The site on the target poses a mixed chemical problem: greasy helical side chains (M40, L43, L82, L86) lie beside threonines, two tyrosines (Y69, Y84) and charged or ionizable groups (R73, K80, E44, E197, H194). A binder has to cover the grease without leaving the polar groups unanswered. The target is the tRNA(NNU) t(6)A37 threonylcarbamoyladenosine modification protease from Exiguobacterium, a protein involved in the function of TsaD, which helps to modify adenosine 37 of certain tRNAs.

Target sequence: MKIVAIDTSTKQLSVALSDGTAILAEASYVTSLNHATKLMPLLERLMQEANWLPKELTRIVVADGPGSYTGLRIGATTAKTLAYTLGIELVAVSTLELMAASTGRTGRVVAIQDARRGTGFVGMYENGERVGDEQHTTVADFVATLPTDTLMTGDTEKFVEALQPFEIVAPAFRTPRAGVLALLGATRVPVDVHAFEPRYLRLAEAEAKWIEAQRHD

The binder was a 91-residue minibinder that met this surface mainly through its helices 3 and 4, with F68 of helix 5 at the edge. "The parent" below is the best design so far, and each mutant was compared with it. All structures and effects described here are computed, the effects being read from a structure prediction model's view of the interface, and none has been tested by experiment.

Starting binder sequence: DIEELEKEFDEEEFKEVVKNNPEEIKELKKLFREILKEADDVEEMYEQILKILMWISKDGSDKLKKFFLYLMINLKEIKEEVEEEKEEEEE

Backbone model:
């Protein structure tokens, strides 16, 4: 297999190449610039170093969110265009799952993506397996129900008080890695390229405001 | 430069590309239109797709290069159509 993995769902841009069992090349940037200016030069560089040609690719793996509208659109456009023009499979993986897996930790891991106003998207994983549904919820309420040996990762900075009883994964392991994304996607069922749409925070924010209004009335 | 590459293609070569790849071209045009219609910045997204197509085609056979050149020309037309549609919606 020759896999390209692309994550544009957070402030970090990450791209990786994999053969399905090993991470062969990986690069990540944290930038204030639009991911569009960096993505293709980065991918091209990794492909050149690996001596891979576009026609040799067998699978594209993309992080499908939640995340910013602009970032997710760049990743989705790139992944859809590559998959369709090359006639290869497209696989989507939750950004929350990717965050949890990128810690390299076993046990119970919760990934959090900030959705403003004390809310977030949360996913819980035990030894790499999703526990329950990923959900948009009040982070403090969600974590108050968890055993204190639960590990926390993702956008943890805005929830420090609620997360105080828990171990927060060290900063170096707290962000999603495209190399991990490639390995997660290597054996997954592909999605329909035309139907694929990532999960945008903008829609989730509107839903969160509705939920908050209902709770306080 | 798409305009310079267009000069290398005659009308008969374009007809051959369409005849040999009708469903692929139809589905790709549909995909590109959907992507561009949803974009906040149509020009930026057009440039992103264009970069991808150029990258895929650079080491290809003459046949493959002609196919991707046709797609890039169509992408430019689709961009212009989407820009017009968005202009009309704002009126």
């Amino acid at each position: 297999m020759k896999i390209v993995a692309i994550d544009t769902s957070t402030k970090q841009l990450s791209v990786a190449l994999s053969d399905g069992t090993a991470i062969l090349a990986e690069a990540s940037y944290v930038t204030s610039l639009n991911h569009a200016t960096k993505l293709m030069p980065l991918l091209e560089r990794l492909m050149q170093e690996a001596n891979w040609l576009p026609k040799e690719l067998t699978r594209i793996v993309v992080a499908d969110g939640p995340g910013s509208y602009t970032g997710l659109r760049i990743g989705a456009t790139t992944a859809k265009t590559l998959a369709y023009t090359l006639g290869i499979e497209l696989v989507a993986v939750s950004t929350l799952e990717l965050m949890a897996a990128s810690t390299g930790r076993t046990g119970r891991v919760v990934a959090i993506q900030d959705a403003r106003r004390g809310t977030g998207f949360v996913g819980m994983y035990e030894n790499g397996e999703r526990v329950g549904d990923e959900q948009h919820t009040t982070v403090a309420d969600f974590v108050a129900t968890l055993p204190t040996d639960t590990l926390m990762t993702g956008d943890t900075e805005k929830f420090v008080e609620a997360l105080q009883p828990f171990e927060i994964v060290a900063p170096a392991f707290r962000t999603p890695r495209a190399g991990v994304l490639a390995l997660l996607g290597a054996t997954r069922v592909p999605v329909d390229v035309h139907a694929f749409e990532p999960r945008y925070l903008r829609l989730a924010e509107a839903e969160a405001k509705w939920i908050e209004a209902q709770r306080h009335d | 430069d798409i305009e310079e590459l267009e000069k290398e293609f005659d009308e008969e070569e374009f007809k051959e590309v369409v005849k040999n790849n009708p469903e692929e071209i139809k589905e790709l045009k549909k995909l590109f239109r959907e992507i561009l219609k949803e974009a906040d910045d149509v020009e930026e997204m057009y440039e992103q797709i264009l970069k991808i197509l150029m990258w895929i085609s650079k080491d290809g056979s003459d046949k493959l290069k002609k196919f991707f050149l046709y797609l890039m020309i169509n992408l430019k037309e689709i961009k212009e159509e989407v820009e017009e549609e968005k202009e009309e919606e704002e009126e």

The first mutant carried L28→V, K30→S and M45→Y. In the parent, binder L28 packed on target Y84 and T85, K30 on H194, and M45 on R73, I74 and T77. The combination was predicted to be severely damaging, and the parent was kept. V28 lost T85 and S30 had almost no contact with H194, whereas Y45 kept all three neighbors. The smaller side chains at 28 and 30 probably covered too little surface, though Y45 cannot be cleared.

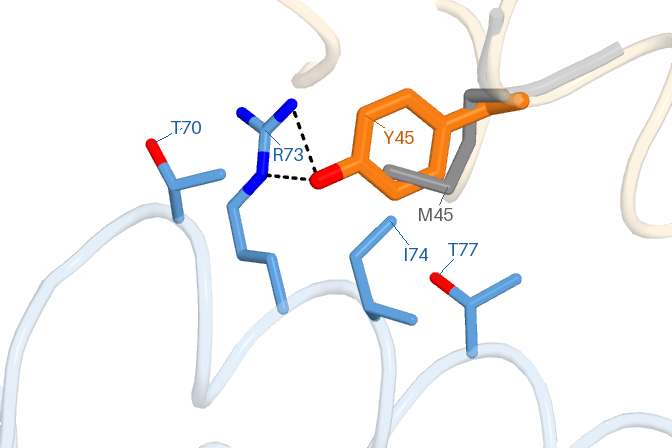
Binder M45→Y, with the old side chain in gray, the new one in orange and target residues T70, R73, I74 and T77 in blue. Here and below, any dashes link polar atoms that lie close in one sampled model; the discussion ignores those that don't recur across predictions.

The next mutant combined E24→L and E38→G, both in helix 3. E24 had only grazed target Y84, and E38 held Y69 through a backbone hydrogen bond. Together the replacements were predicted to be tolerated, with no gain to carry forward. L24 still grazed Y84, and G38 kept the bond to Y69, presumably because the backbone, not the side chain, makes it.

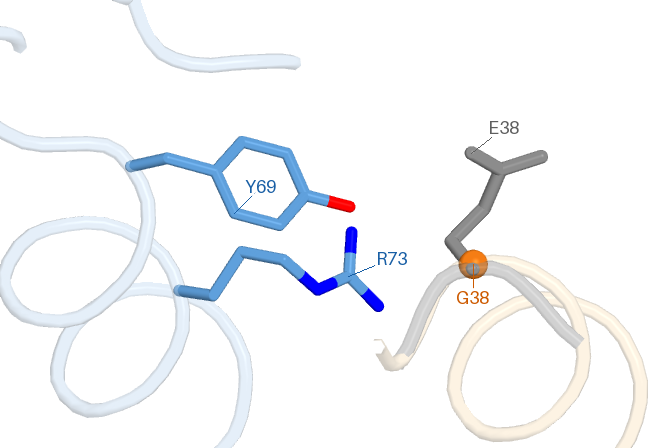
Binder E38→G near target residues Y69 and R73.

Three helix 4 replacements followed: Q48→G, L53→N and I56→N. Q48 had hydrogen-bonded to target T78, L53 had lightly touched T81 and T85, and I56 had packed on L82 and L86. This mutant was predicted to be severely damaging and was dropped. The model gave no reliable placement, so new contacts cannot be read. Polar asparagine facing leucines is one plausible cause.

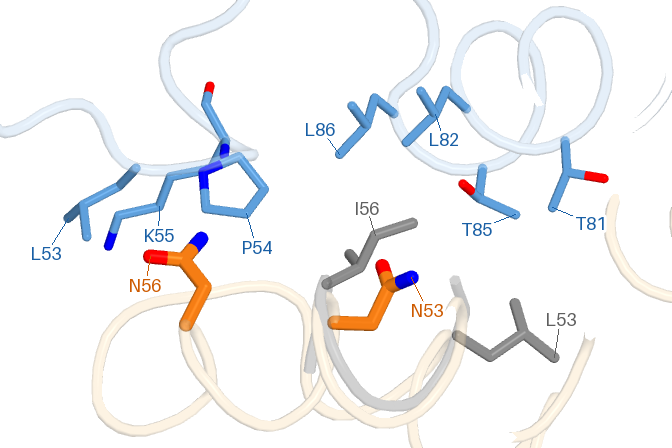
Binder I56→N and L53→N, laid onto the earlier design's pose, with target residues L53, P54, K55, T81, L82, T85 and L86.

E24→T was then paired with I35→D. Binder I35 had packed on target T77 and made a backbone hydrogen bond to R73. The pair was predicted to be damaging, and the parent stood. D35 did form a salt bridge with R73 and a hydrogen bond to T77, while T24 changed little. Elsewhere, binder E34 came near the like-charged E197, and L31 lost H194. The new charge pair may not have repaid the loss of a greasy side chain.

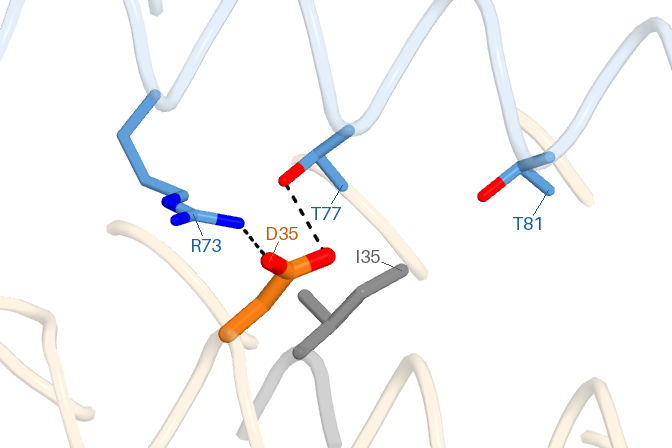
Binder I35→D near target residues R73, T77 and T81.

Q48→D and K51→M were tried together. Q48 held target T78 by a hydrogen bond, and K51 skimmed A36 and M40. The result was predicted to be severely damaging, so neither was kept. D48 lost T78 and only brushed A36 and I74; M51 gained packing on M40, but binder E44 lost its packing on A36. A likely factor is that the shorter, charged aspartate could not stand in for the neutral glutamine.

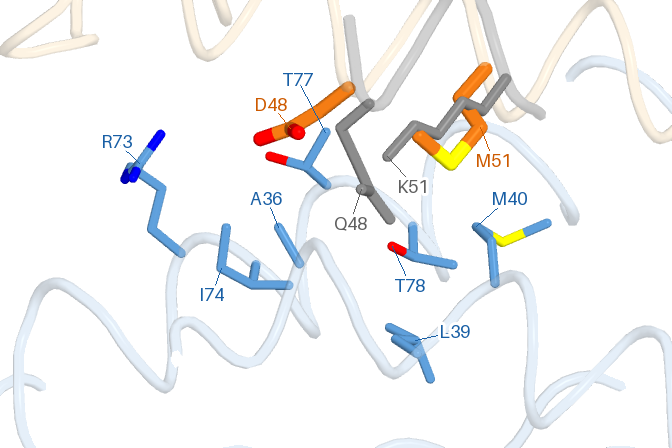
Binder Q48→D and K51→M near target residues A36, L39, M40, R73, I74, T77 and T78.

The following mutant carried E34→L and E44→N. Binder E34 had made slight contact with target H194, while E44 had hydrogen-bonded to N34 and packed on A36. It was predicted to be severely damaging, and the parent was retained. With no dependable pose to inspect, the contacts do not explain the result or show which replacement was responsible.

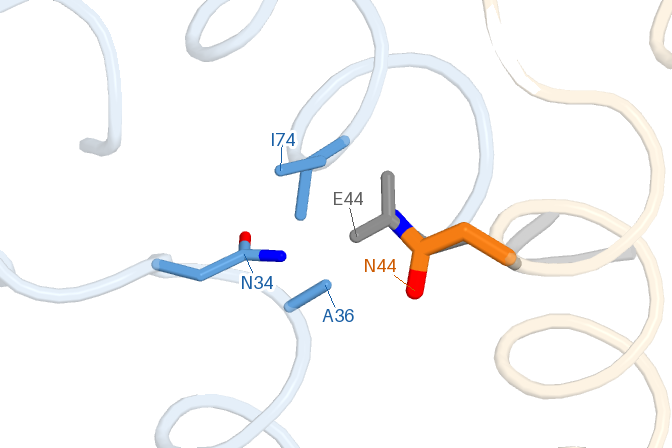
Binder E44→N near target residues N34, A36 and I74.

Position 44 was changed again, now as E44→V with K30→R. The parent's contacts were those already described: E44 with target N34 and A36, K30 with H194. This pair was predicted to be tolerated, though it did not displace the parent. R30 kept its packing on H194 and added a hydrogen bond, V44 retained only a light touch on A36, and binder K58 lost its salt bridge with target E44. The gain at 30 may have offset the losses.

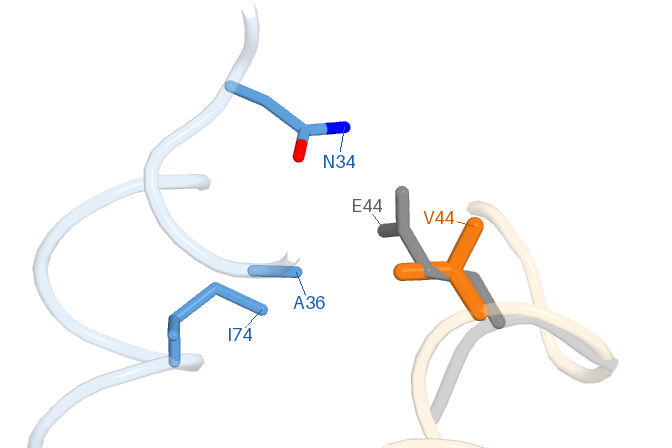
Binder E44→V near target residues N34, A36 and I74.

E38→K, E44→L and I52→T came next. E38 offered target Y69 its backbone hydrogen bond, E44 touched N34 and A36, and I52 packed on M40, T78, T81 and L82. The trio was predicted to be advantageous, and all three replacements were carried into a new parent. K38 kept the backbone bond and gained packing and a salt bridge with E197. L44 made only light contacts with N34, A36 and T70, and T52 kept T81 and L82 but gave up M40 and T78. Binder L31, I35 and Q48 also gained packing, on V193, K80 and I74. The opposite charges of K38 and E197 offer the clearest reason, although the three were not separated.

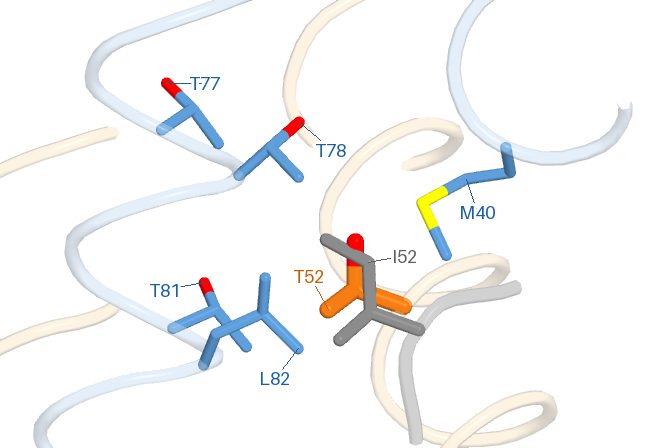
Binder I52→T near target residues M40, T77, T78, T81 and L82.

Against this parent, K38→P, Q48→S and I56→M were combined. K38 had its bonds to target Y69 and E197; Q48 packed on A36, I74 and T77 and hydrogen-bonded to T78; I56 packed on L82, T85 and L86. The mutant was predicted to be damaging and was set aside. P38 only skimmed Y69 and R73, S48 lost T78, and M56 lost T85. Removing the positive charge opposite E197 probably contributed.

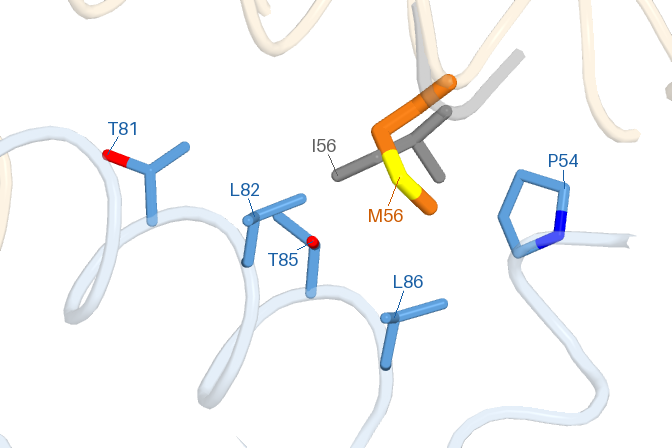
Binder I56→M near target residues P54, T81, L82, T85 and L86.

L53→M and F68→Y were introduced next, where the parent's L53 packed on target T81 and F68 on T85. They were predicted to be damaging together, leaving the parent in place. M53 had weaker contact with T81, while Y68 kept T85 and added a hydrogen bond to its backbone. Binder W55 lost a hydrogen bond to target E44. These modest shifts do not fully account for the result.

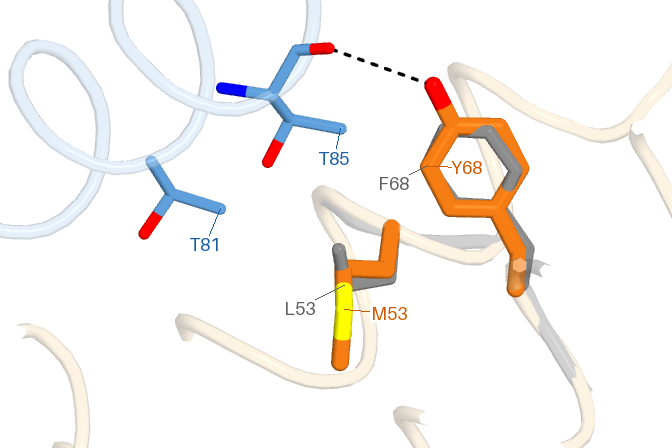
Binder F68→Y and L53→M near target residues T81 and T85.

K30→Y and E34→H both altered the contacts with target H194, on which K30 packed and to which E34 hydrogen-bonded. The mutant was predicted to be damaging and was not adopted. Y30 still packed on H194, but H34 turned to a hydrogen bond with E197; binder L31 also lost V193, and W55 its bond to E44. Loss of the acidic partner for H194 is a reasonable suspect.

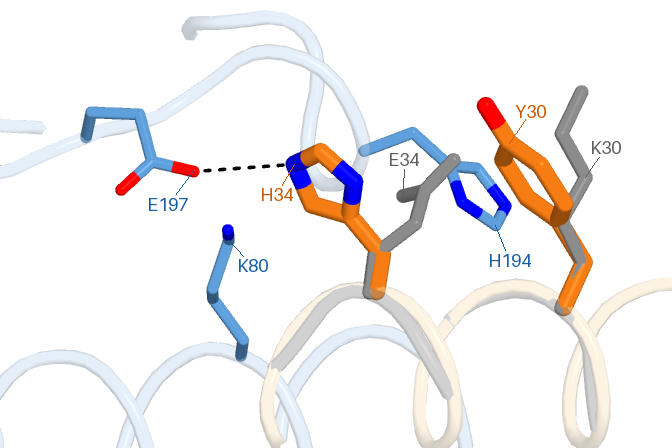
Binder E34→H and K30→Y near target residues K80, H194 and E197.

I35→M, K51→Y and I56→F were then made at once. I35 packed on target T77 and K80 and bonded to R73 through its backbone, the K51 side chain hydrogen-bonded to the backbone of A36, and I56 packed on L82, T85 and L86. Their combination was predicted to be severely damaging, so the parent was unchanged. No trustworthy pose emerged; the bulk of the two aromatic rings may have been hard to fit.

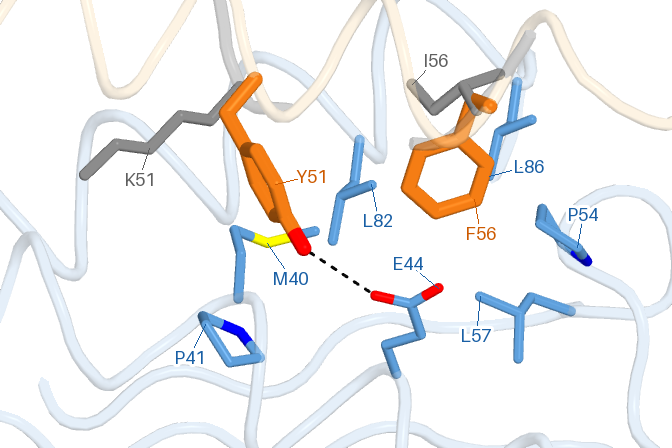
Binder I56→F and K51→Y near target residues M40, P41, E44, P54, L57, L82 and L86.

E27→A was joined with L44→R. Binder E27 packed on target Y84 and hydrogen-bonded to H194, and L44 lightly touched N34, A36 and T70. The pair was predicted to be severely damaging and was rejected. A27 kept Y84 but lost H194, and R44 kept only T70. Either the lost carboxylate or the new charge at 44 could be to blame.

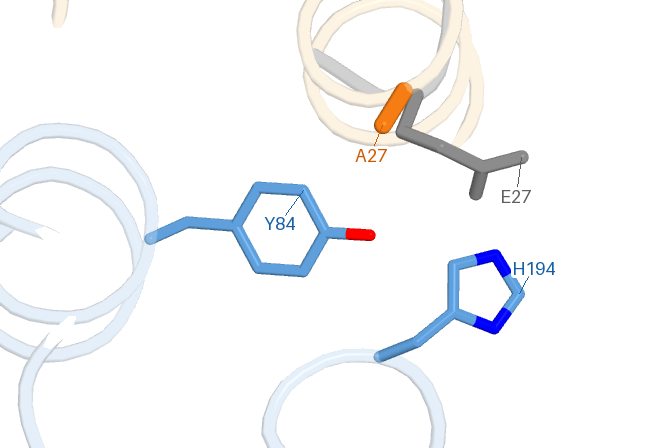
Binder E27→A near target residues Y84 and H194.

The next mutant held E27→M, L44→Y and W55→R. E27 and L44 had the contacts just given, while W55 packed on target M40, L43, E44, M47, P54 and L82 and hydrogen-bonded to E44. It was predicted to be severely damaging, and the parent remained. The placement was too uncertain to yield new contacts, but exchanging a broad aromatic for a charged chain in this largely greasy pocket was probably costly.

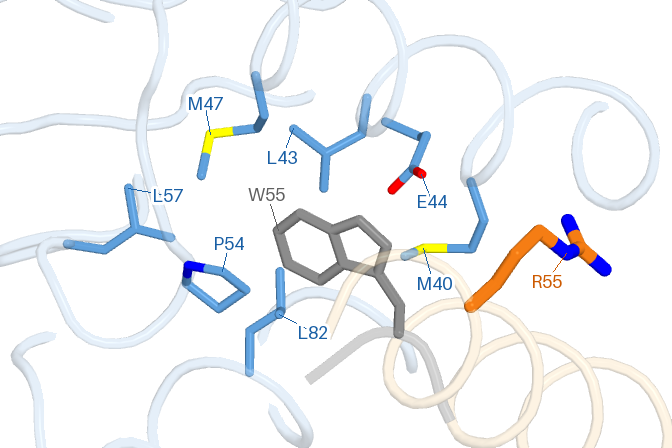
Binder W55→R, laid onto the earlier design's pose, with target residues M40, L43, E44, M47, P54, L57 and L82.

E27→D was tested with F32→Y, a helix 3 position that merely grazed target T81; E27 again contacted Y84 and H194. The two were predicted to be damaging and went no further. D27 packed on and hydrogen-bonded to Y84 but lost H194, and Y32 grazed T85 instead. The shorter acid may simply not have reached H194.

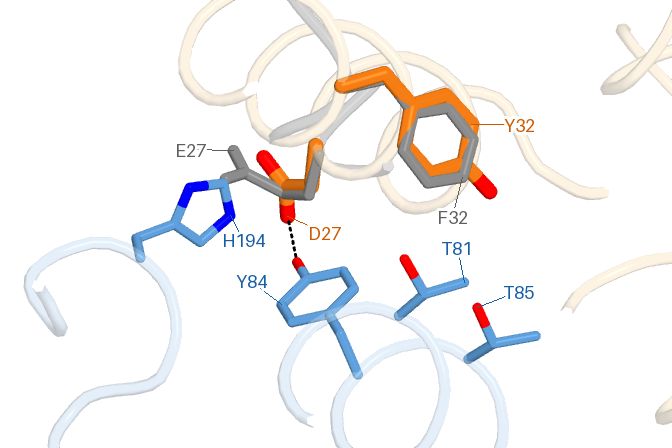
Binder E27→D and F32→Y near target residues T81, Y84, T85 and H194.

E27→G was then paired with L28→H, replacing the glutamate that contacted target Y84 and H194 and the leucine that packed on Y84 and T85. The pair was predicted to be advantageous, and both replacements entered the new parent. G27 made only faint contact, but H28 packed on Y84 and hydrogen-bonded to T85. Binder E34 gained packing on H194 and L44 on I74, while L31 lost V193 and D59 lost target L53. Histidine, both aromatic and polar, plausibly suited this spot.

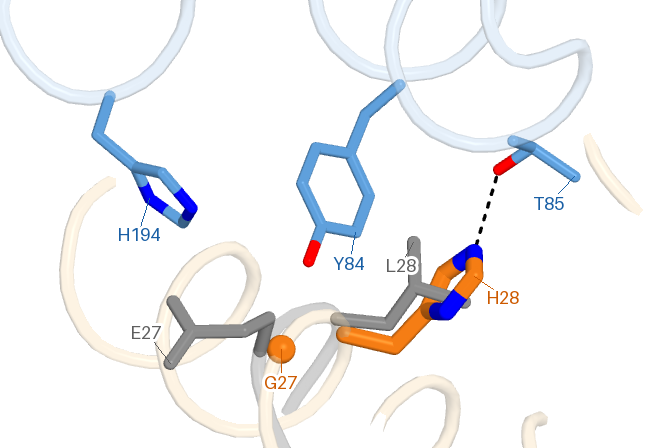
Binder L28→H and E27→G near target residues Y84, T85 and H194.

L31→I, L44→R and W55→H were made on that parent. L31 packed on target K80, Y84 and H194, L44 on I74, and W55 across M40, L43, E44, M47, P54 and L82. The mutant was predicted to be severely damaging, and the parent held. Its pose was unreliable; the smaller, more polar ring at 55 probably covered the greasy pocket less well, but R44 and I31 may have shared the harm.

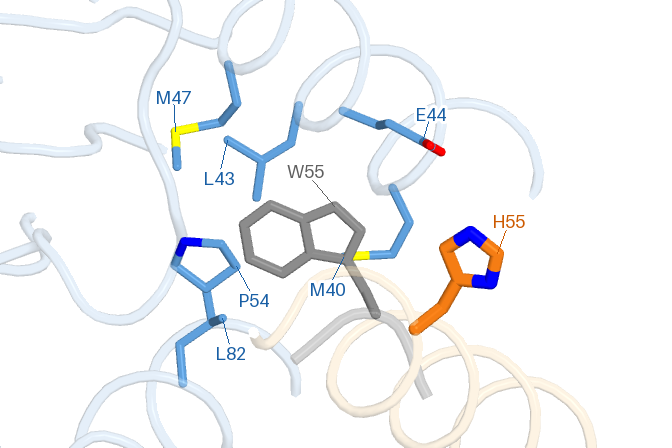
Binder W55→H, laid onto the earlier design's pose, with target residues M40, L43, E44, M47, P54 and L82.

The best design overall was therefore the one carrying E27→G, L28→H, E38→K, E44→L and I52→T, predicted to be strongly advantageous over the starting binder.

Best binder sequence: DIEELEKEFDEEEFKEVVKNNPEEIKGHKKLFREILKKADDVELMYEQILKTLMWISKDGSDKLKKFFLYLMINLKEIKEEVEEEKEEEEE

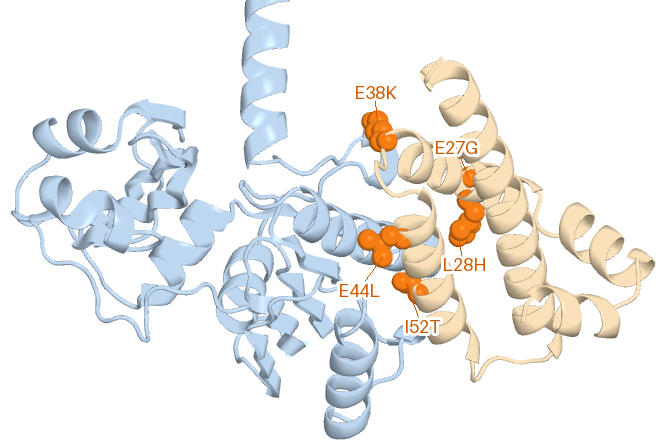
The whole complex, target in pale blue and binder in pale orange, with the side chains that differ from the start as orange spheres.

For this target, the predictions favor a greasy core in helix 4 with matched polar contacts around it. They favor a broad aromatic at 55, over target M40, L43, M47, P54 and L82, and isoleucine at 56, against L82, T85 and L86; every replacement tried at either position sat in a damaging mutant. Position 35 appears to want a greasy, branched side chain, and 48 a glutamine that can reach T78. At 44, leucine or valine was accepted, whereas asparagine, arginine and tyrosine appeared only in severely damaging combinations. On helix 3, lysine at 38 suits E197, an acid at 34 suits H194, and histidine at 28 suits Y84 and T85. Glycine at 27 was acceptable alongside that histidine, so E27's own contacts were not indispensable there. The predictions advise against charge in the greasy pocket, proline at 38 and small side chains at 48. Because nearly every replacement was tested in company, these are leanings, not isolated effects.